Engineer: The target is an antitoxin from the Bacteroidota/Chlorobiota group.

Target sequence: MIAANYSEFRAGLKKYLDHVEEDNETLVIKRKSGKGTVLISLEEYNSIMETLHLLNSRKNADRLYESIEQMKSGKTHKPNPEQLK

Starting minibinder: SIYMGVLAMVAADIPDLREKAGKLELSKKQRKDYDKKMNALLKKYAKAVRMVANPNTSDDDIDEIIQEIMLLVEQIWDILNEVEAEARAANS

A model of the two together, with the target as the first chain:
Amino acid sequence: MIAANYSEFRAGLKKYLDHVEEDNETLVIKRKSGKGTVLISLEEYNSIMETLHLLNSRKNADRLYESIEQMKSGKTHKPNPEQLK
Amino acid sequence: SIYMGVLAMVAADIPDLREKAGKLELSKKQRKDYDKKMNALLKKYAKAVRMVANPNTSDDDIDEIIQEIMLLVEQIWDILNEVEAEARAANS
Repeated sequence: MIAANYSEFRAGLKKYLDHVEEDNETLVIKRKSGKGTVLISLEEYNSIMETLHLLNSRKNADRLYESIEQMKSGKTHKPNPEQLK
Repeated sequence: SIYMGVLAMVAADIPDLREKAGKLELSKKQRKDYDKKMNALLKKYAKAVRMVANPNTSDDDIDEIIQEIMLLVEQIWDILNEVEAEARAANS
């Protein structure tokens, strides 16, 4: 993680953006408004979103599989999460 | 591209700048300077968006115009923060 104020970010714009894209660094910028802005690469953003999607799918698949097994046998059975990919 | 992310950050500053300017009493000279810089900012922002969308635009040209845009944003904040500081000192 790299932090910069607005003036530092502007003066070294290319350098900071290269860190974000080439090194997948998270850049936190303190704006003149006092608000913070986070810059991450599109690659890092997509990776985060894919991980969130996989977590949601695994939870839903686990719940569905458990419901199906309960209906078929009247017993509880935990599905193997590795089948969900 | 990452340049579009930087431009989005700049775009988010514009309503904040206008809101702060609307809350402050700018002198005629300060208003003229603010208006001049805001107009330049909006023109350069529109140009930068077109440059980033054009695959033939070099990264060096995009870097340069974004630095110019960011400097204008900084200068406008400096105007408004100075006016605010003057108003607070007068009320002390």

Analyst: Every structure and binding effect discussed here is a computational prediction, not a measurement.

Engineer: What does p.Asp63Trp do in the binder's third helix?

Analyst: Predicted binding is reduced. Asp63 only grazes target Leu13 and Lys14, and with tryptophan there the binder finds no reliable placement. The large ring may not fit, though that is only an inference.

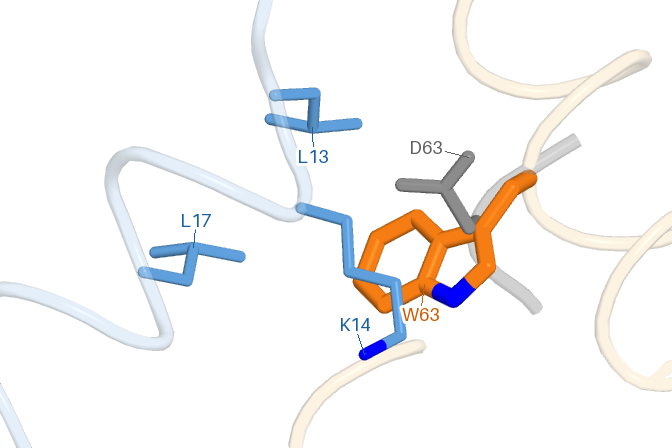
The p.Asp63Trp swap near target Leu13, Lys14 and Leu17, with the old side chain gray, the new one orange and target residues blue. Dashes in these pictures mark polar contacts in a single prediction; only those that persist from model to model count as bonds in the text.

Engineer: And p.Asp63Leu at the same position?

Analyst: Predicted binding is improved, and this mutant becomes the reference. Leucine settles against target Leu13 and Lys14, while binder Gln67 gains a hydrogen bond to the backbone of target Arg10. A medium-sized hydrophobic group probably suits the neighboring leucine and the carbon stem of the lysine.

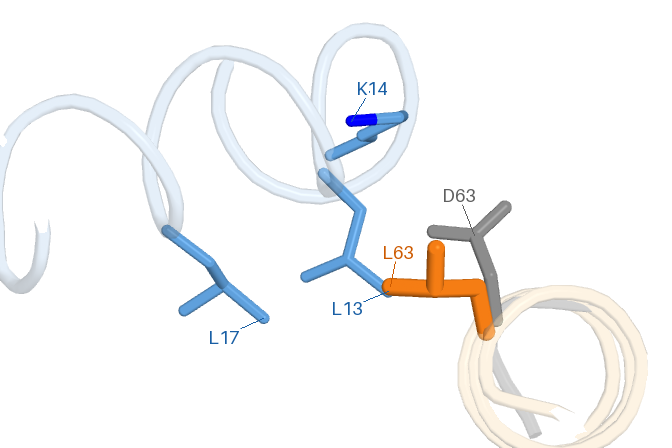
The p.Asp63Leu swap beside target Leu13, Lys14 and Leu17.

Engineer: How does p.Ala21Lys/p.Ile66Phe compare with that?

Analyst: It scores above the reference and replaces it. Position 21, in the first helix, makes no lasting target contact either way. Phe66 rests on target Leu13 as isoleucine does, perhaps covering it more fully.

The first helix also trades contacts. Binder Met9 now touches target Tyr6, binder Asp13 hydrogen bonds to that tyrosine, and binder Asp16 forms a salt bridge with target Arg31. Binder Val6 leaves target Phe9, and binder Met9 and Met70 lose hydrogen bonds involving the backbone. Since the swaps arrive together, neither can take the credit alone.

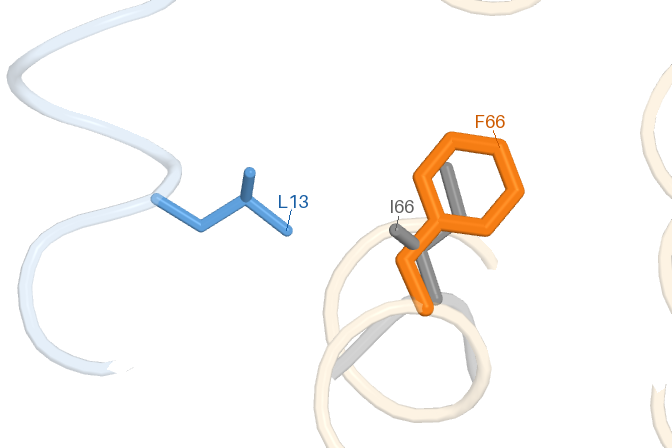
The p.Ile66Phe swap beside target Leu13.

Engineer: What about p.Glu74Gln, farther along the third helix?

Analyst: Predicted binding is much weaker. Glu74 lies against target Tyr6, Ser7 and Arg10, with a hydrogen bond to the serine and a salt bridge to the arginine. Glutamine still touches the tyrosine, but loses the serine and offers the arginine only a hydrogen bond. Binder Met9 and Asp13 also let go of target Tyr6. The shape is nearly the same, so the missing negative charge is the likely cause.

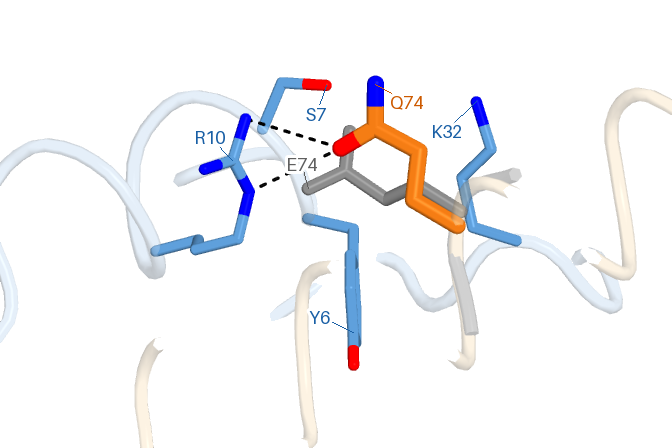
The p.Glu74Gln swap with target Tyr6, Ser7, Arg10 and Lys32.

Engineer: Does p.Lys32Arg in the binder's second helix make a difference?

Analyst: Predicted binding is essentially unchanged, so the reference stays. Both side chains are positive, and neither engages the target consistently.

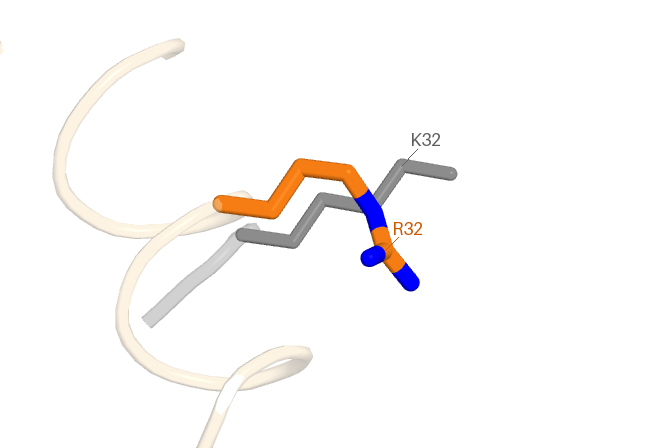
The binder's p.Lys32Arg swap, with no target residue close enough to draw.

Engineer: What happens with p.Val6Ala in the first helix?

Analyst: It is predicted to destabilize the complex severely. Binder Val6 sits against target Leu17, and the alanine mutant has no dependable binding pose. Removing valine's branches may leave a gap in the hydrophobic contact or loosen the helix's support.

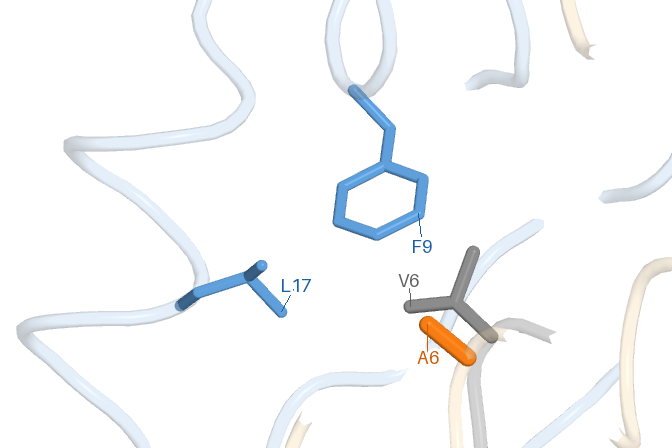
The p.Val6Ala swap near target Phe9 and Leu17.

Engineer: Back at position 63, how does p.Leu63Gln fare?

Analyst: It scores below the reference. Glutamine still reaches target Leu13 and Lys14, but binder Val6 loses target Leu17, and binder Asp16 no longer nestles against target Lys35. A polar amide is probably a poorer partner for this greasy patch, even while touching the same residues.

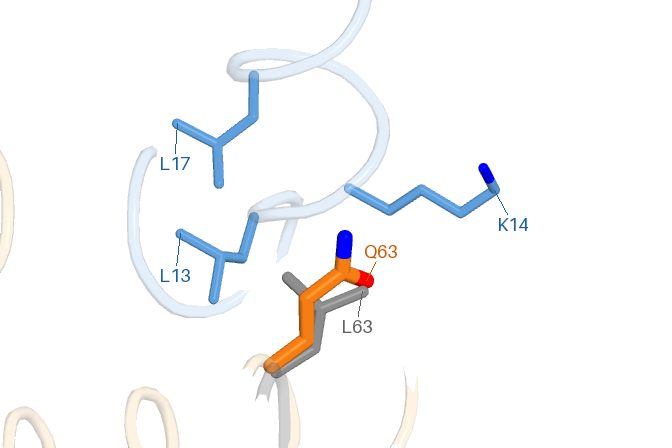
The p.Leu63Gln swap beside target Leu13, Lys14 and Leu17.

Engineer: And p.Trp77Glu in the third helix?

Analyst: That swap is expected to hurt. Tryptophan leans on the target loop at Lys32 and Ser33. Glutamate gives this up for a salt bridge with target Arg31, while binder Met9 slips off target Ile29 and Arg31, and binder Asp13 loses its hydrogen bond to target Tyr6. A new charge pair apparently cannot make up for the broad ring and the contacts lost with it.

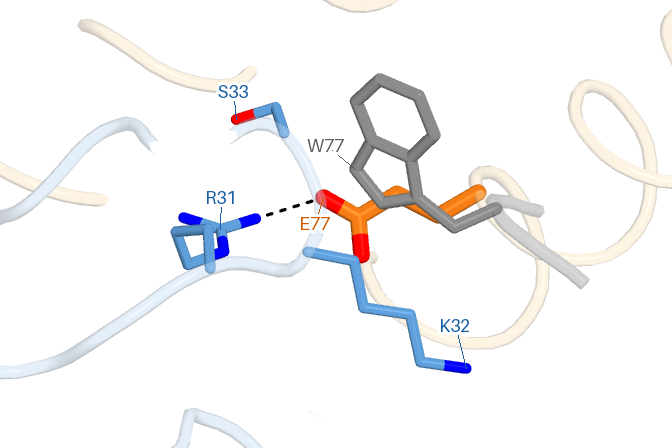
The p.Trp77Glu swap with target Arg31, Lys32 and Ser33.

Engineer: What does p.Met9Gln do in the first helix?

Analyst: Predicted binding is sharply reduced. Methionine fits among target Tyr6, Phe9, Ile29, Arg31 and Thr37, where a helix meets the strands. Glutamine replaces all of that with a backbone hydrogen bond to target Arg31. Binder Asp13 loses its bond to target Tyr6, and binder Asp16 its salt bridge to target Arg31. This largely hydrophobic site seems to need a flexible, nonpolar side chain.

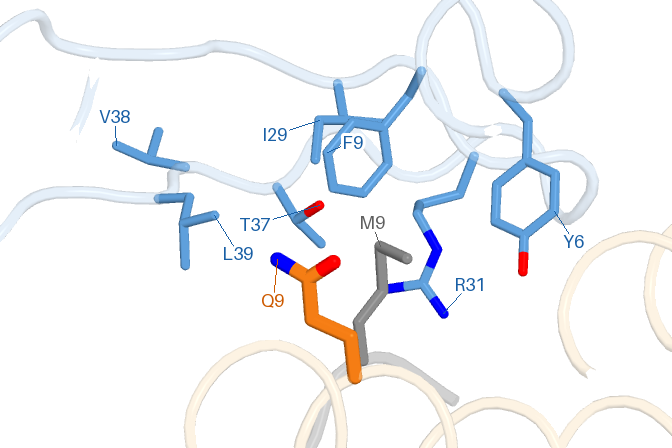
The p.Met9Gln swap among target Tyr6, Phe9, Ile29, Arg31, Thr37, Val38 and Leu39.

Engineer: In the same helix, what about p.Ala12Thr/p.Asp16Leu?

Analyst: Predicted binding is weaker. Thr12 hydrogen bonds to target Arg31, which alanine only brushes. Leu16 still touches target Lys35, but lacks the aspartate's salt bridges to target Arg31 and Lys35 and its contact with target Ser33. Binder Asp78 gains a salt bridge to target Lys32, while binder Met9 and Asp13 lose target Tyr6. Removing an acid from these positive surroundings is a plausible cost, but the swaps cannot be judged separately.

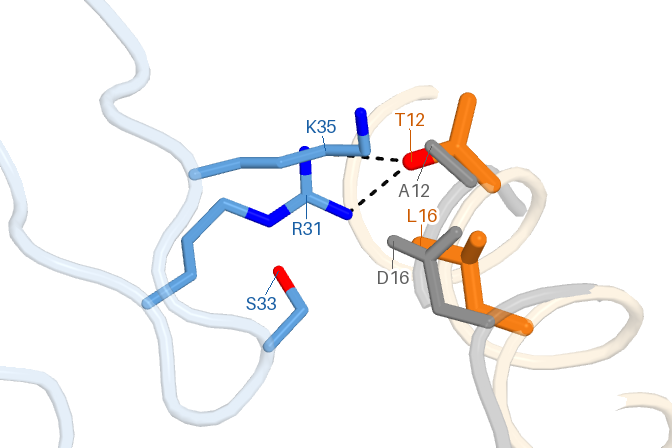
The p.Ala12Thr/p.Asp16Leu swaps with target Arg31, Ser33 and Lys35.

Engineer: How does p.Leu63Glu turn out?

Analyst: It is predicted to destabilize the complex. Glutamate keeps contact with target Leu13 and Lys14 but forms no salt bridge to the lysine, and binder Val6 loses target Leu17. As with aspartate and glutamine, a polar group seems less suitable here than leucine.

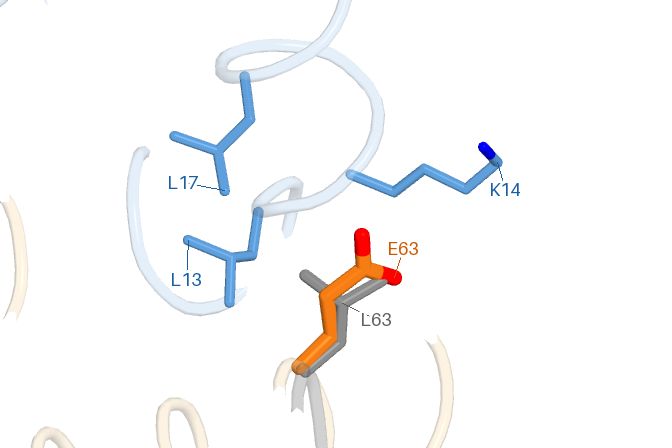
The p.Leu63Glu swap beside target Leu13, Lys14 and Leu17.

Engineer: What about p.Glu74Asn?

Analyst: This mutant scores far below the reference, and its position on the target is uncertain. Asparagine is neutral and shorter, so it cannot reproduce the salt bridge to target Arg10 and may fall short of target Ser7.

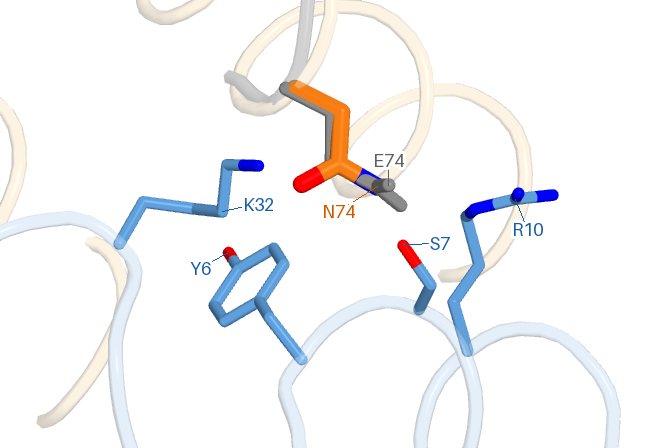
The p.Glu74Asn swap laid onto the reference pose, with target Tyr6, Ser7, Arg10 and Lys32.

Engineer: And p.Val73Leu/p.Glu74Tyr?

Analyst: Predicted binding is far weaker, with no trustworthy arrangement of the complex. In the reference, both binder residues touch target Tyr6. Losing the glutamate's charge could be enough to explain the result, so it says little about leucine at 73.

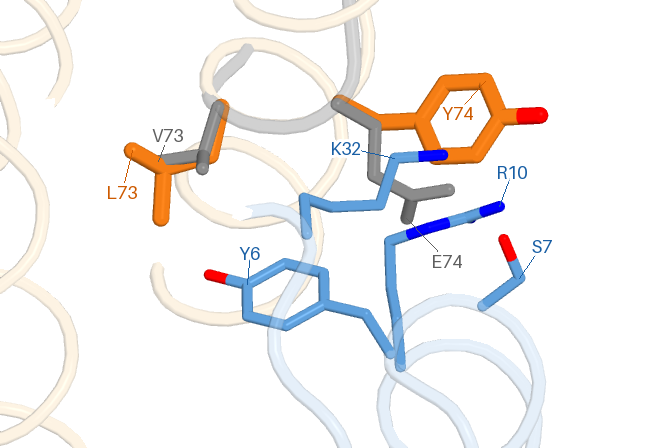
The p.Val73Leu/p.Glu74Tyr swaps laid onto the reference pose, with target Tyr6, Ser7, Arg10 and Lys32.

Engineer: What does p.Glu74Trp do by itself?

Analyst: It is expected to hurt badly, and no well-defined pose emerges. Tryptophan brings plenty of surface but no charge to pair with target Arg10. Small or large, every neutral replacement tried here fares poorly, which points to the acid itself.

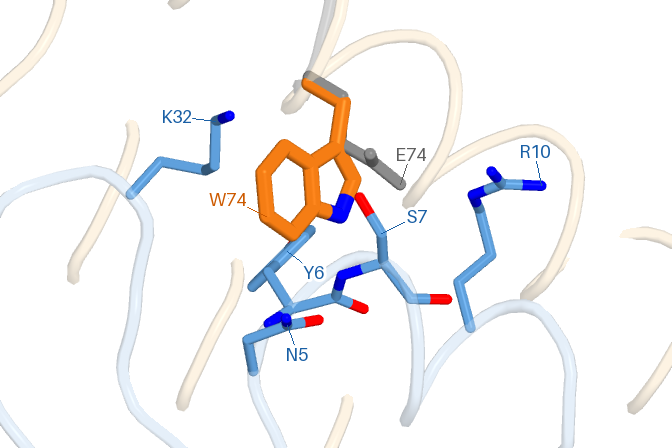
The p.Glu74Trp swap laid onto the reference pose, with target Asn5, Tyr6, Ser7, Arg10 and Lys32.

Engineer: How about p.Pro15Ala in the first helix?

Analyst: Predicted binding is stronger, making this the new reference. Neither residue holds a contact with the target, but their neighbors gain some: binder Asp13 now presses against target Tyr6, and binder Asp16 hydrogen bonds to target Ser33. Proline restricts the backbone and lacks an amide hydrogen, so alanine may let the helix present both aspartates better.

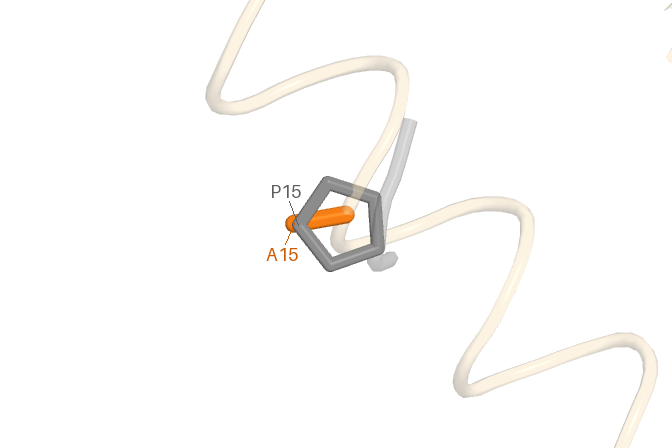
The p.Pro15Ala swap, with no target residue close enough to draw.

Engineer: What comes of p.Val10Leu/p.Val83Ala?

Analyst: Predicted binding is about the same, and the swaps are not kept. Leu10 in the first helix just skims target Tyr6, where valine has no stable contact. Position 83 in the third helix stays uninvolved, so the interface changes little.

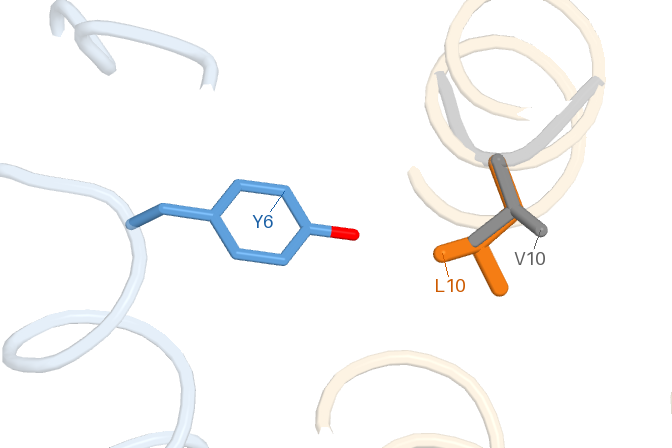
The p.Val10Leu swap near target Tyr6.

Engineer: And p.Val73Thr/p.Trp77Arg?

Analyst: The pair is predicted to destabilize the complex greatly, leaving its geometry in doubt. Threonine puts a hydroxyl where valine meets target Tyr6. Arginine removes the ring lying against target Lys32 and Ser33 and brings positive charge to an already positive loop. Either swap could be responsible, or both.

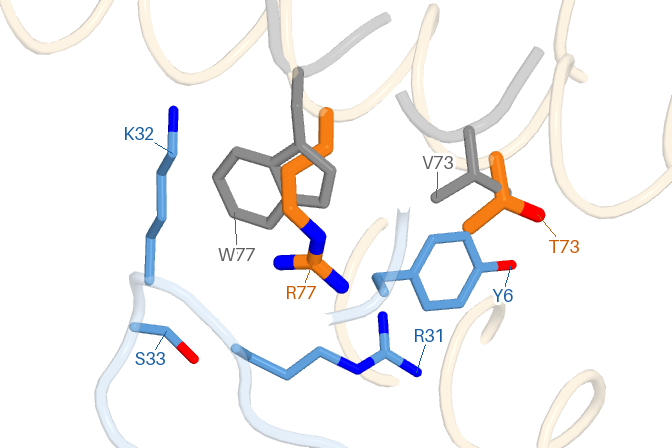
The p.Val73Thr/p.Trp77Arg swaps with target Tyr6, Arg31, Lys32 and Ser33.

Engineer: What about p.Ile76Leu in the third helix?

Analyst: It scores below the reference. Neither side chain stays in touch with the target, and the contacts do not explain the drop.

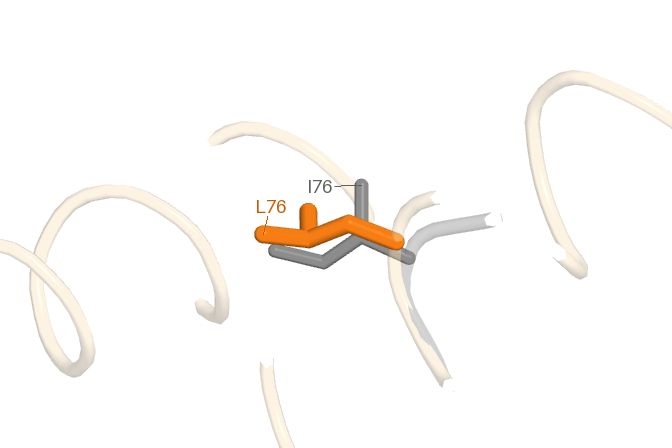
The p.Ile76Leu swap, with no target residue close enough to draw.

Engineer: How does p.Asp16Pro/p.Phe66Leu compare?

Analyst: Predicted binding is greatly reduced. Leu66 still meets target Leu13, but Pro16 gives up the aspartate's salt bridges to target Arg31 and Lys35 and its hydrogen bond to target Ser33. Binder Asp13 also loses target Tyr6, and binder Ile2 its backbone hydrogen bond with target Glu21. Lost charge and a distorted helix are plausible causes, though a contribution from Leu66 cannot be excluded.

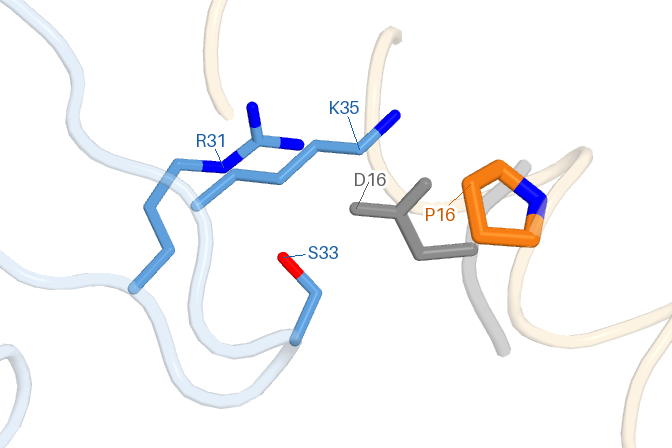
The p.Asp16Pro swap with target Arg31, Ser33 and Lys35.

Engineer: Which design comes out best overall?

Analyst: The reference carrying p.Pro15Ala/p.Ala21Lys/p.Asp63Leu/p.Ile66Phe. Its predicted binding is far stronger than the starting design's, and its interface is modelled with confidence.

Final minibinder: SIYMGVLAMVAADIADLREKKGKLELSKKQRKDYDKKMNALLKKYAKAVRMVANPNTSDDDILEIFQEIMLLVEQIWDILNEVEAEARAANS

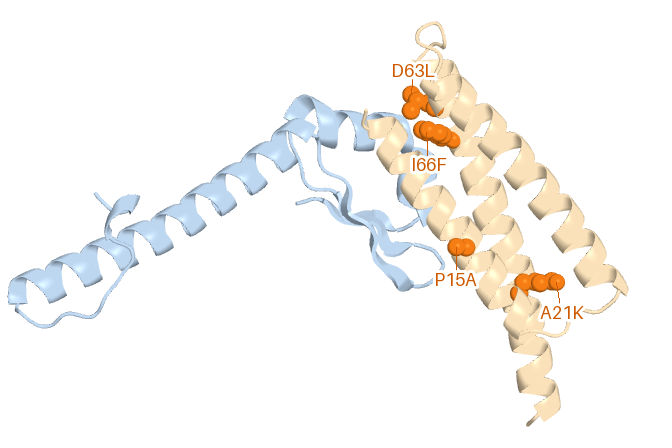
The final complex, with the target pale blue, the binder pale orange and the side chains that differ from the start as orange spheres.

Engineer: So what does this target want from a binder?

Analyst: The predictions favor hydrophobic contact from the first and third helices, bordered by well-placed acids. Binder Met9 fills the site around target Tyr6, Phe9 and Ile29, and binder Val6 covers target Leu17. Position 63 does best with a medium-sized nonpolar residue against target Leu13 and Lys14, and position 77 with a broad ring against target Lys32 and Ser33. Binder Ile2, Tyr3, Phe66, Met70, Leu71 and Val73 extend the packing, though their individual contributions are not isolated.

Among the acids, the clearest preference is for binder Glu74 opposite target Arg10. Binder Asp13 and Asp16 pair with target Arg31, and Asp16 also with target Lys35, although Asp13 is never swapped and Asp16 only alongside another change. Alanine is favored over proline at binder position 15.

The predictions argue against neutral residues at binder position 74, polar ones at 9 or 63, a bulky ring at 63, a smaller side chain at 6, and trading the ring at 77 for a charge.